Editing a nanobody against a VanZ-like protein

The target is a VanZ-like domain-containing protein from Candidatus Roizmanbacteria, or possibly one domain of it: MRKIMQIVYYWFPPLMWMGIIYFMSSQKSVSVTSDPVAEFVTFKTLHMIEYAFLFFLFYRAFHSLKNMQEYFFALYSFAIAISYSVTDELHQLLIPTRQGRIRDILFDMGGILIMYGIIRKVRLLRKLL

The starting binder is a 122-residue nanobody: QVQLVESGGGSVQAGGSLRLSCAASGSDDDFLIMGWYRQAPGKQRELVAAIRLSGITMYADFVKGRFTISRDNAKNTVYLQMNSLKPEDTAVYYCKATGFDDDNFFGEKEYWGQGTQVTVSS

Modelled complex:
Amino acid sequence: MRKIMQIVYYWFPPLMWMGIIYFMSSQKSVSVTSDPVAEFVTFKTLHMIEYAFLFFLFYRAFHSLKNMQEYFFALYSFAIAISYSVTDELHQLLIPTRQGRIRDILFDMGGILIMYGIIRKVRLLRKLL
Amino acid sequence: QVQLVESGGGSVQAGGSLRLSCAASGSDDDFLIMGWYRQAPGKQRELVAAIRLSGITMYADFVKGRFTISRDNAKNTVYLQMNSLKPEDTAVYYCKATGFDDDNFFGEKEYWGQGTQVTVSS
Repeated sequence: MRKIMQIVYYWFPPLMWMGIIYFMSSQKSVSVTSDPVAEFVTFKTLHMIEYAFLFFLFYRAFHSLKNMQEYFFALYSFAIAISYSVTDELHQLLIPTRQGRIRDILFDMGGILIMYGIIRKVRLLRKLL
Repeated sequence: QVQLVESGGGSVQAGGSLRLSCAASGSDDDFLIMGWYRQAPGKQRELVAAIRLSGITMYADFVKGRFTISRDNAKNTVYLQMNSLKPEDTAVYYCKATGFDDDNFFGEKEYWGQGTQVTVSS
């Protein structure tokens, strides 16, 4: 009972976020600004934050495990988030108004690395793990 | 270099109490999680209790209600209050702490104490 609630508490959020990413990625592209540079910066920043948050949610979920060695939780979280970013870019190639680009994966990696660096330095975020 | 020093072990009659302490030295940062494991002769080491930096606690099913884990982050010290001890609680109790690995940016590192004997006689 309590064990099941702990599993849901830690593992539902990253799975839910993956579903939200998939749903938003499935939608046709919309313009939010008329300035091409502002639109590029806005969407790349949002995408970076999106995958930074996915990394955080998985990293938090891995820290809930009792009996695993803890050496590689960050690497596991990186691998899952990057793999999902790759699948997301491949999925976008199937959407008529969306474009998948390898460069976008690099931005996502940067966002994830920044999030990890912030977690290492900011005590408040470490307390959320 | 990080060192974990356990104290508070010893012998006690069944139904008695002991308070284990584990002080960490050699790290300027808070540990992400600290806890206690135990190993009885001929058995595998098993989790007893753990406490996160947030104060969230986790207990093995066999010790819930009898043991209380707490943590003083300012002293990098974790405590295990063991009440209503049973002979089957006899084991070597090990302190564990986990933090970021300074030598591996992507890694976390586990630190273990040398263990303290707890003996509960009938």

The site spans several target helices and a loop running from K66 to F72. The helices offer hydrophobic and aromatic side chains, including F78, L113 and Y116, and a basic stretch of R120, R123, R126 and K127. All structures and effects on binding here are computed by a prediction model, not measured. Each variant is compared with its parent, the best design so far.

The first variant, D101L with E110A in CDR3, ranks better and becomes the parent. L101 keeps the backbone hydrogen bond to target R120 and rests against target Y71, which position 110 gives up. Binder R52 also gains a hydrogen bond to target Y10. Neither edit can be credited alone.

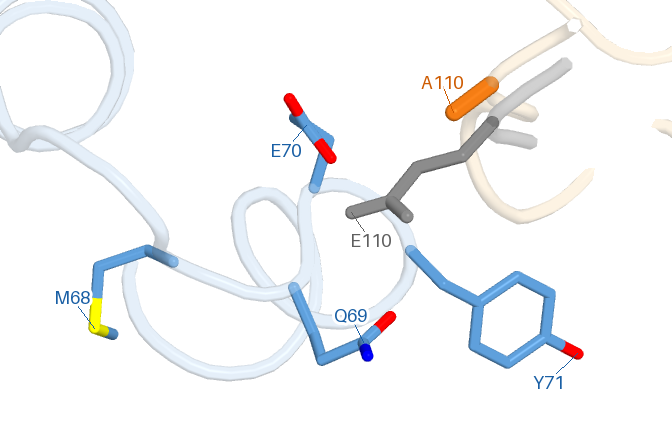
E110A near target E70 and Y71, with the old side chain gray, the new one orange and target residues blue. Only one of the repeated predictions is pictured each time, with dashes for its possible hydrogen bonds; the text goes by what most predictions agree on, which may be fewer bonds.

R52V, in CDR2, ranks far worse and is dropped. The arginine hydrogen-bonds to target Y10 and the backbone of target H63 and L129, while the valine variant cannot be placed reliably. A short, nonpolar side chain presumably cannot replace those bonds.

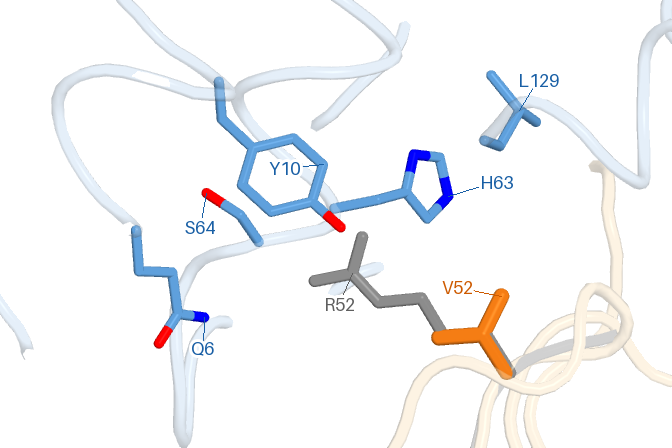
R52V overlaid on the parent's pose, near target Y10, H63 and L129.

Combining D28N, T98V and F100L gives what is expected to be a stronger binder, and all three carry forward. Position 98 trades a hydrogen bond to target E70 for packing against target K66 and M68, and binder I33 and A50 join it on that loop. L100 makes lighter contact than the phenylalanine did, and position 28 has no lasting contact either way. Better nonpolar packing around the loop may explain the gain.

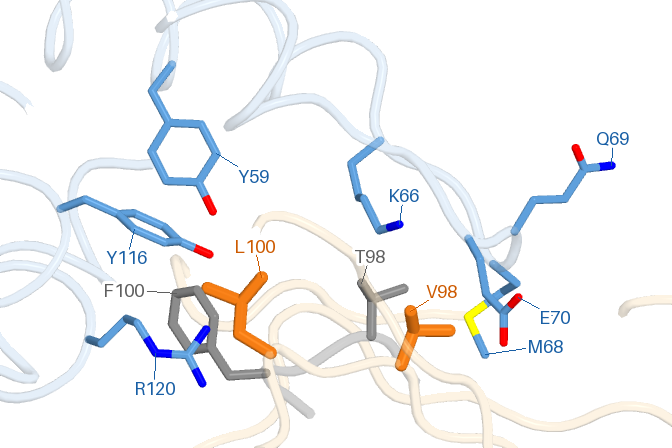
F100L and T98V with target K66, M68, E70, Y116 and R120.

The reversion L101D ranks better and is kept. Leucine by now only grazes target R120, whereas aspartate restores the backbone hydrogen bond and probably suits the positive surroundings.

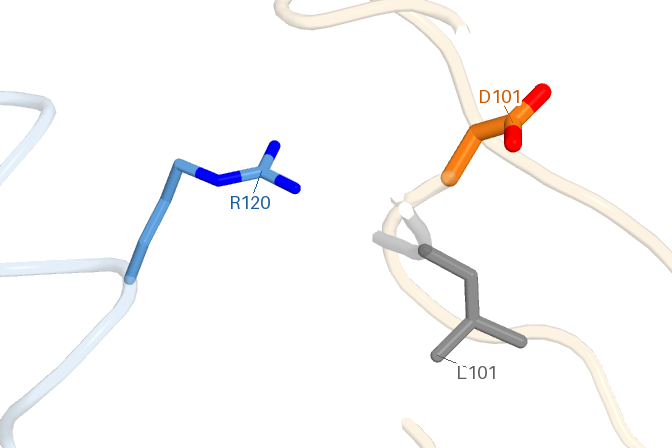
L101D beside target R120.

With I33L, D101W and F105W, the design ranks far worse, so the parent stays. L33 still lies on the target loop and W101 keeps its backbone bond, but W105 loses the packing and backbone bonds to target Y116 and R120. The larger ring may not fit, though it is not tested alone.

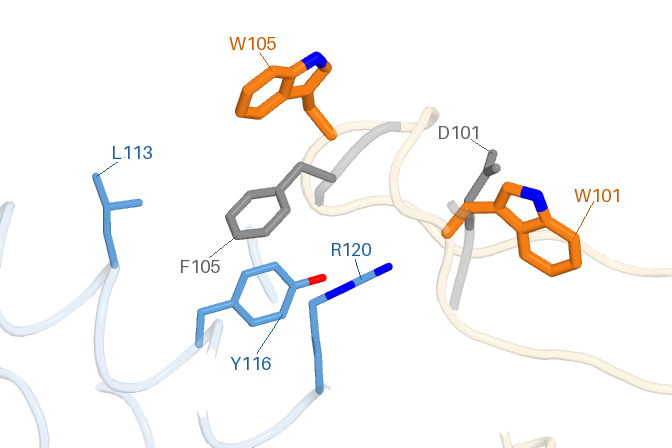
F105W and D101W with target L113, Y116 and R120.

L32D, L100D and A110Y are expected to make a much weaker binder and are discarded. In the parent, these positions sit against target H63, R120 and E70, respectively; the variant has no dependable placement. Charging two nonpolar contacts or crowding position 110 could be responsible.

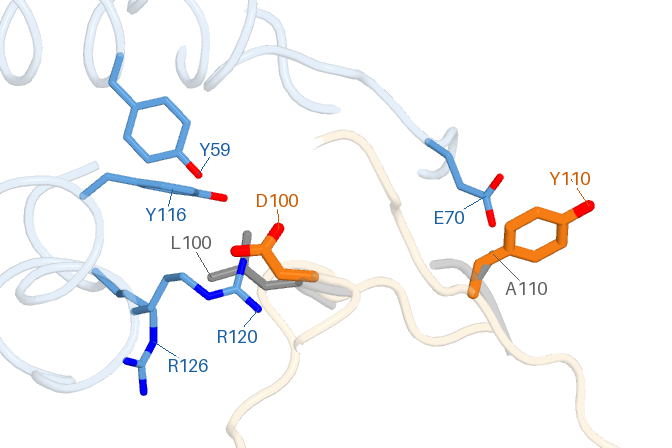
L100D and A110Y overlaid on the parent's pose, near target E70 and R120.

M58N, F105P and A110E also rank far below the parent. Proline keeps the backbone bonds to target Y116 and R120 but loses the ring's packing, and E110 loses the backbone bond to target E70. Either loss may matter, while position 58 remains peripheral.

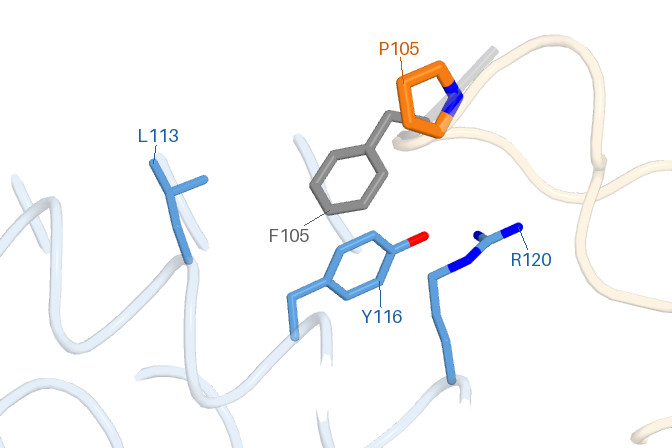
F105P with target L113, Y116 and R120.

The CDR3 edits N104Y, F106E and K109N rank far worse, and the model cannot settle on a binding position. Parent residues N104 and K109 only brush the target, but F106 lies on a hydrophobic patch of target A74, L75, F78, L113 and Y116. Putting a charge there is a likely cost.

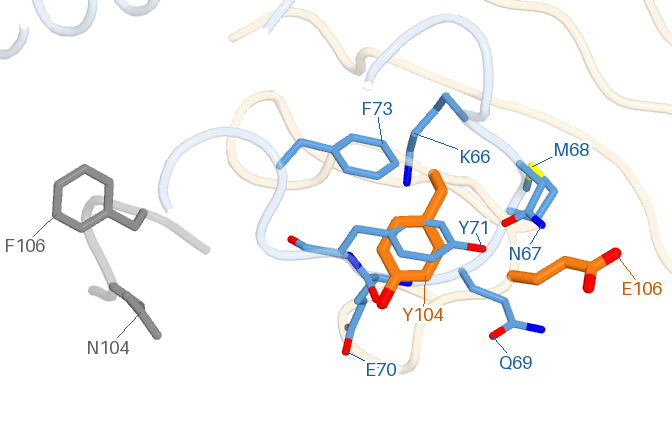
F106E and N104Y overlaid on the parent's pose, with target K66 through Y71 and F73.

A much weaker binder is predicted for N28D, F105P and E108D. Position 28 stays clear of the target, and proline again loses the ring's packing. Binder E108 forms a salt bridge with target K66, whereas the shorter D108 bonds to target Y59 and H63. The nanobody shifts, taking its I33 and Y37 off target M68.

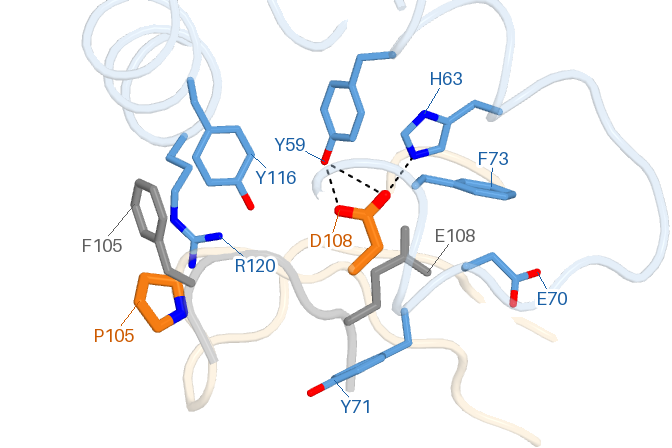
E108D and F105P with target Y59, H63, Y116 and R120.

Pairing I33T with K96H ranks far worse. In the parent, both residues press against target M68, and K96 also hydrogen-bonds to its backbone. Neither replacement holds a contact and the binder moves, suggesting that the shorter side chains cannot secure the loop.

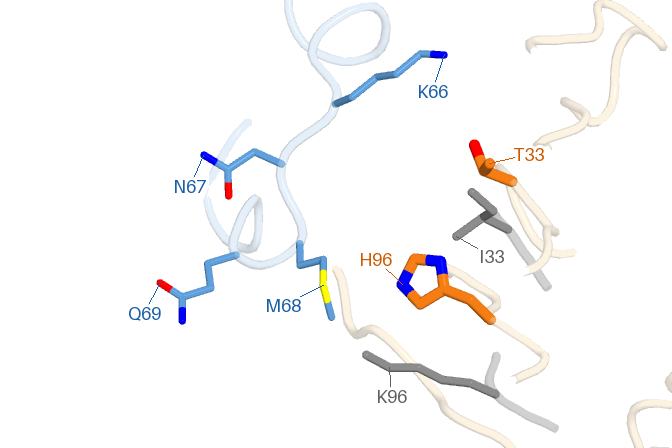
I33T and K96H with target K66, N67, M68 and Q69.

K96Y, L100E and K109G together rank far worse too. They replace the lysine bonded to target M68, the leucine against target R120 and a lysine that skims target E70. The resulting complex is too uncertain to show which change matters.

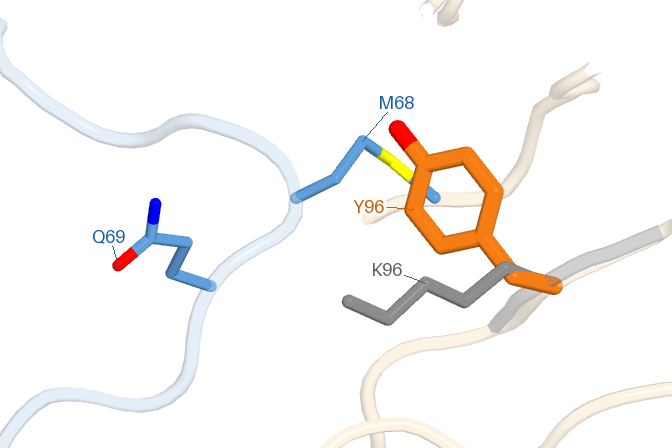
K96Y overlaid on the parent's pose, near target M68 and Q69.

D29G with L100F ranks about the same, and the parent is retained. Position 29 loses only a glancing contact with target R120. Phenylalanine at 100 keeps the packing on R120 and adds target Y116 and R126, yet the extra contact brings no net gain.

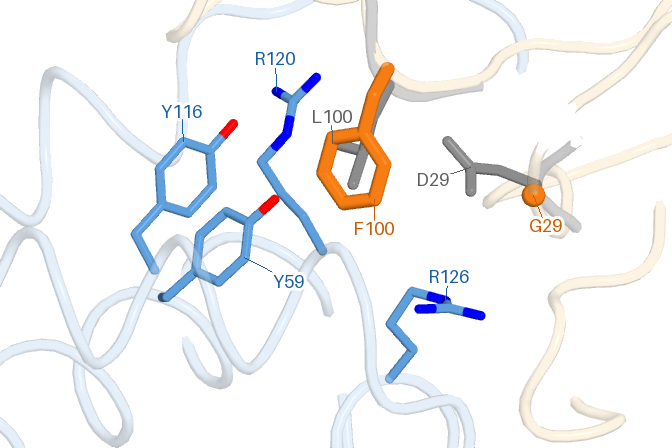
L100F and D29G with target Y116, R120 and R126.

G35A alone is expected to give a far weaker binder. The glycine lies just within reach of target M68. With alanine, that contact goes, the nanobody shifts, and its I33 and Y37 leave M68 as well. Glycine probably leaves room for the methionine that even a methyl group takes away.

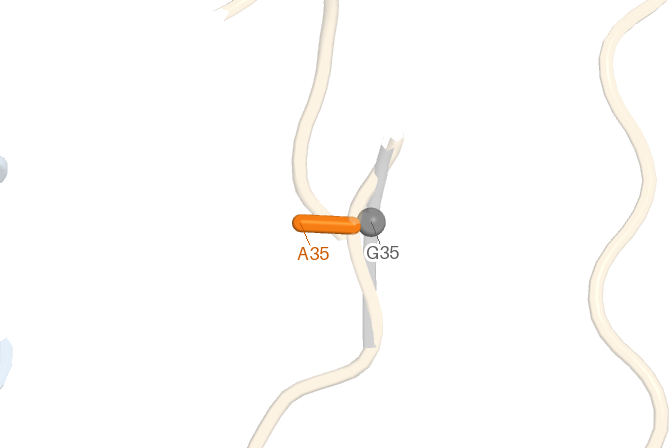
G35A, with the parent overlaid on the variant's pose.

V98T plus K109A ranks far worse. Threonine leaves target M68 for E70, position 109 loses its faint contact with E70, and binder R52 loses its bonds to the backbone of target S64 and K66. Threonine is about the size of valine, so polarity may be the problem, although K109A could contribute.

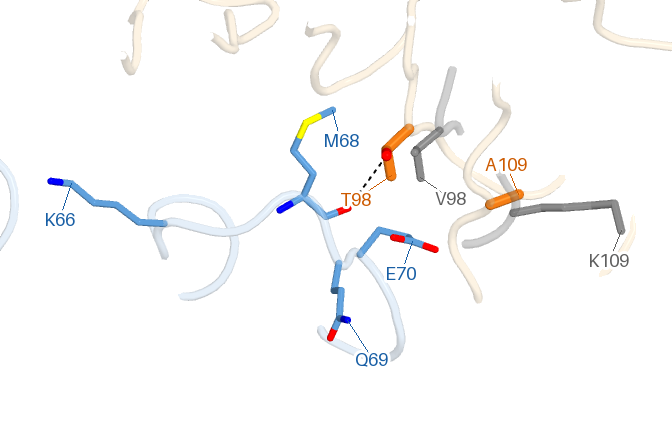
V98T and K109A with target K66, M68 and E70.

The variant carrying A50S, V98M and L100Q falls far below the parent. Q100 still lies against target R120, but positions 50 and 98 both let go of target M68, with M98 meeting target F73 instead. This again points to the nonpolar pocket around the target's methionine.

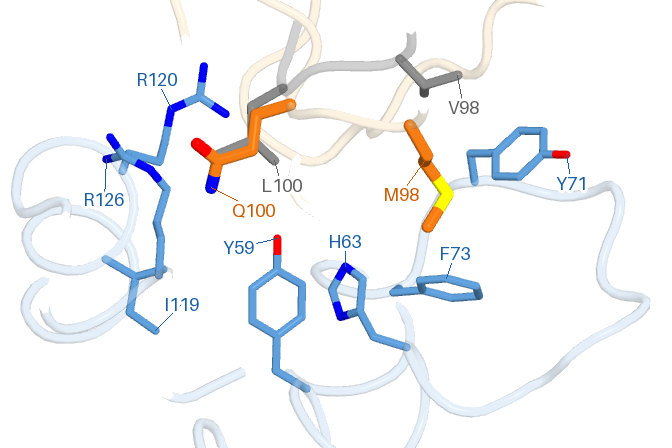
L100Q and V98M with target Y71, F73 and R120.

On its own, F106D is predicted to weaken binding greatly. Aspartate touches target F72 and L75 but loses target A74, F78, L113 and Y116, and binder F105 stops packing against target R120. This single edit supports the idea that the patch needs a large hydrophobic partner.

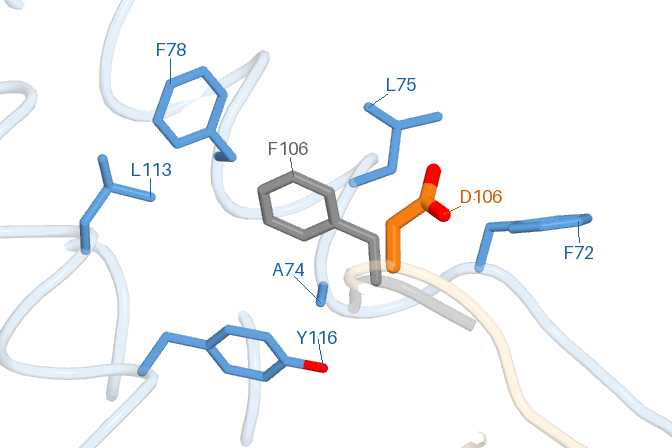
F106D with target F72, A74, L75, F78, L113 and Y116.

A50F with L100Y ranks about level with the parent and is not adopted. F50 keeps target M68 and adds N67, while Y100 hydrogen-bonds to target Y59 and lies against Y116 and R120. These gains may be offset by binder D101 and D102 losing their bonds to target R120.

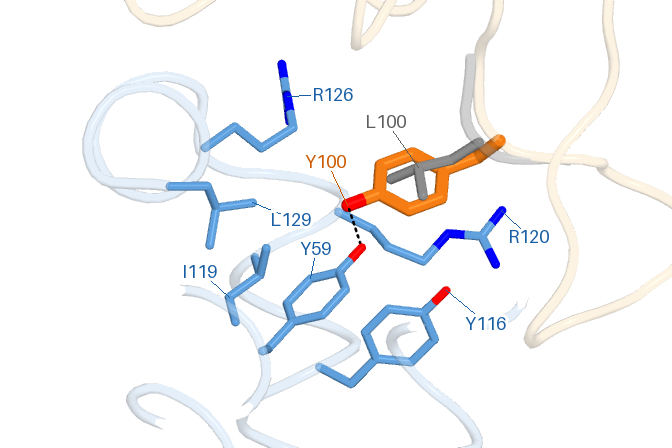
L100Y with target Y59, Y116 and R120.

The best design overall is the fourth variant, which carries D28N, T98V, F100L and E110A. It ranks far better than the start and has a confidently predicted interface: QVQLVESGGGSVQAGGSLRLSCAASGSNDDFLIMGWYRQAPGKQRELVAAIRLSGITMYADFVKGRFTISRDNAKNTVYLQMNSLKPEDTAVYYCKAVGLDDDNFFGEKAYWGQGTQVTVSS

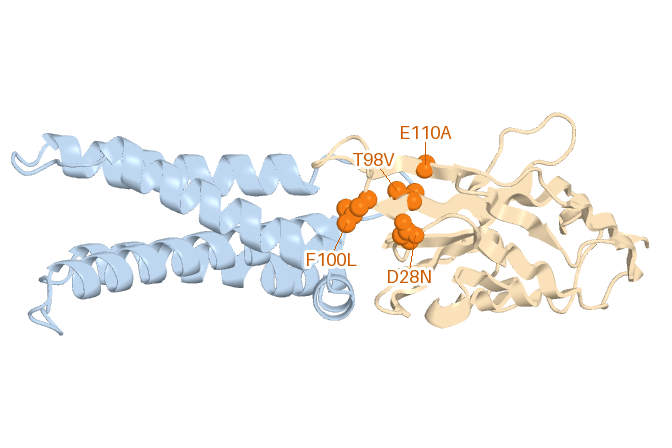
The final complex, with the target pale blue, the binder pale orange and side chains that differ from the start as orange spheres.

The predictions favor a binder that encloses target M68 with I33, Y37, A50, K96 and V98, with glycine at 35 apparently leaving room. They also favor phenylalanines at binder positions 105 and 106, the first against target Y116 and R120 and the second on the hydrophobic patch around target F78. Polar contacts surround this packing: binder R52 reaches the backbone of target H63, S64 and K66, binder D101 and A110 supply backbone bonds, and the acidic D30, D102 and E108 pair with the target's basic side chains.

Aromatic residues appear tolerated at binder positions 50 and 100, with no evident benefit. The clearest things to avoid are an acid at 106, added bulk at 35 and swapping R52 for a small nonpolar residue. Combined edits also argue against polar residues at 33, 50 and 98, acids at 100, and replacing K96 or F105.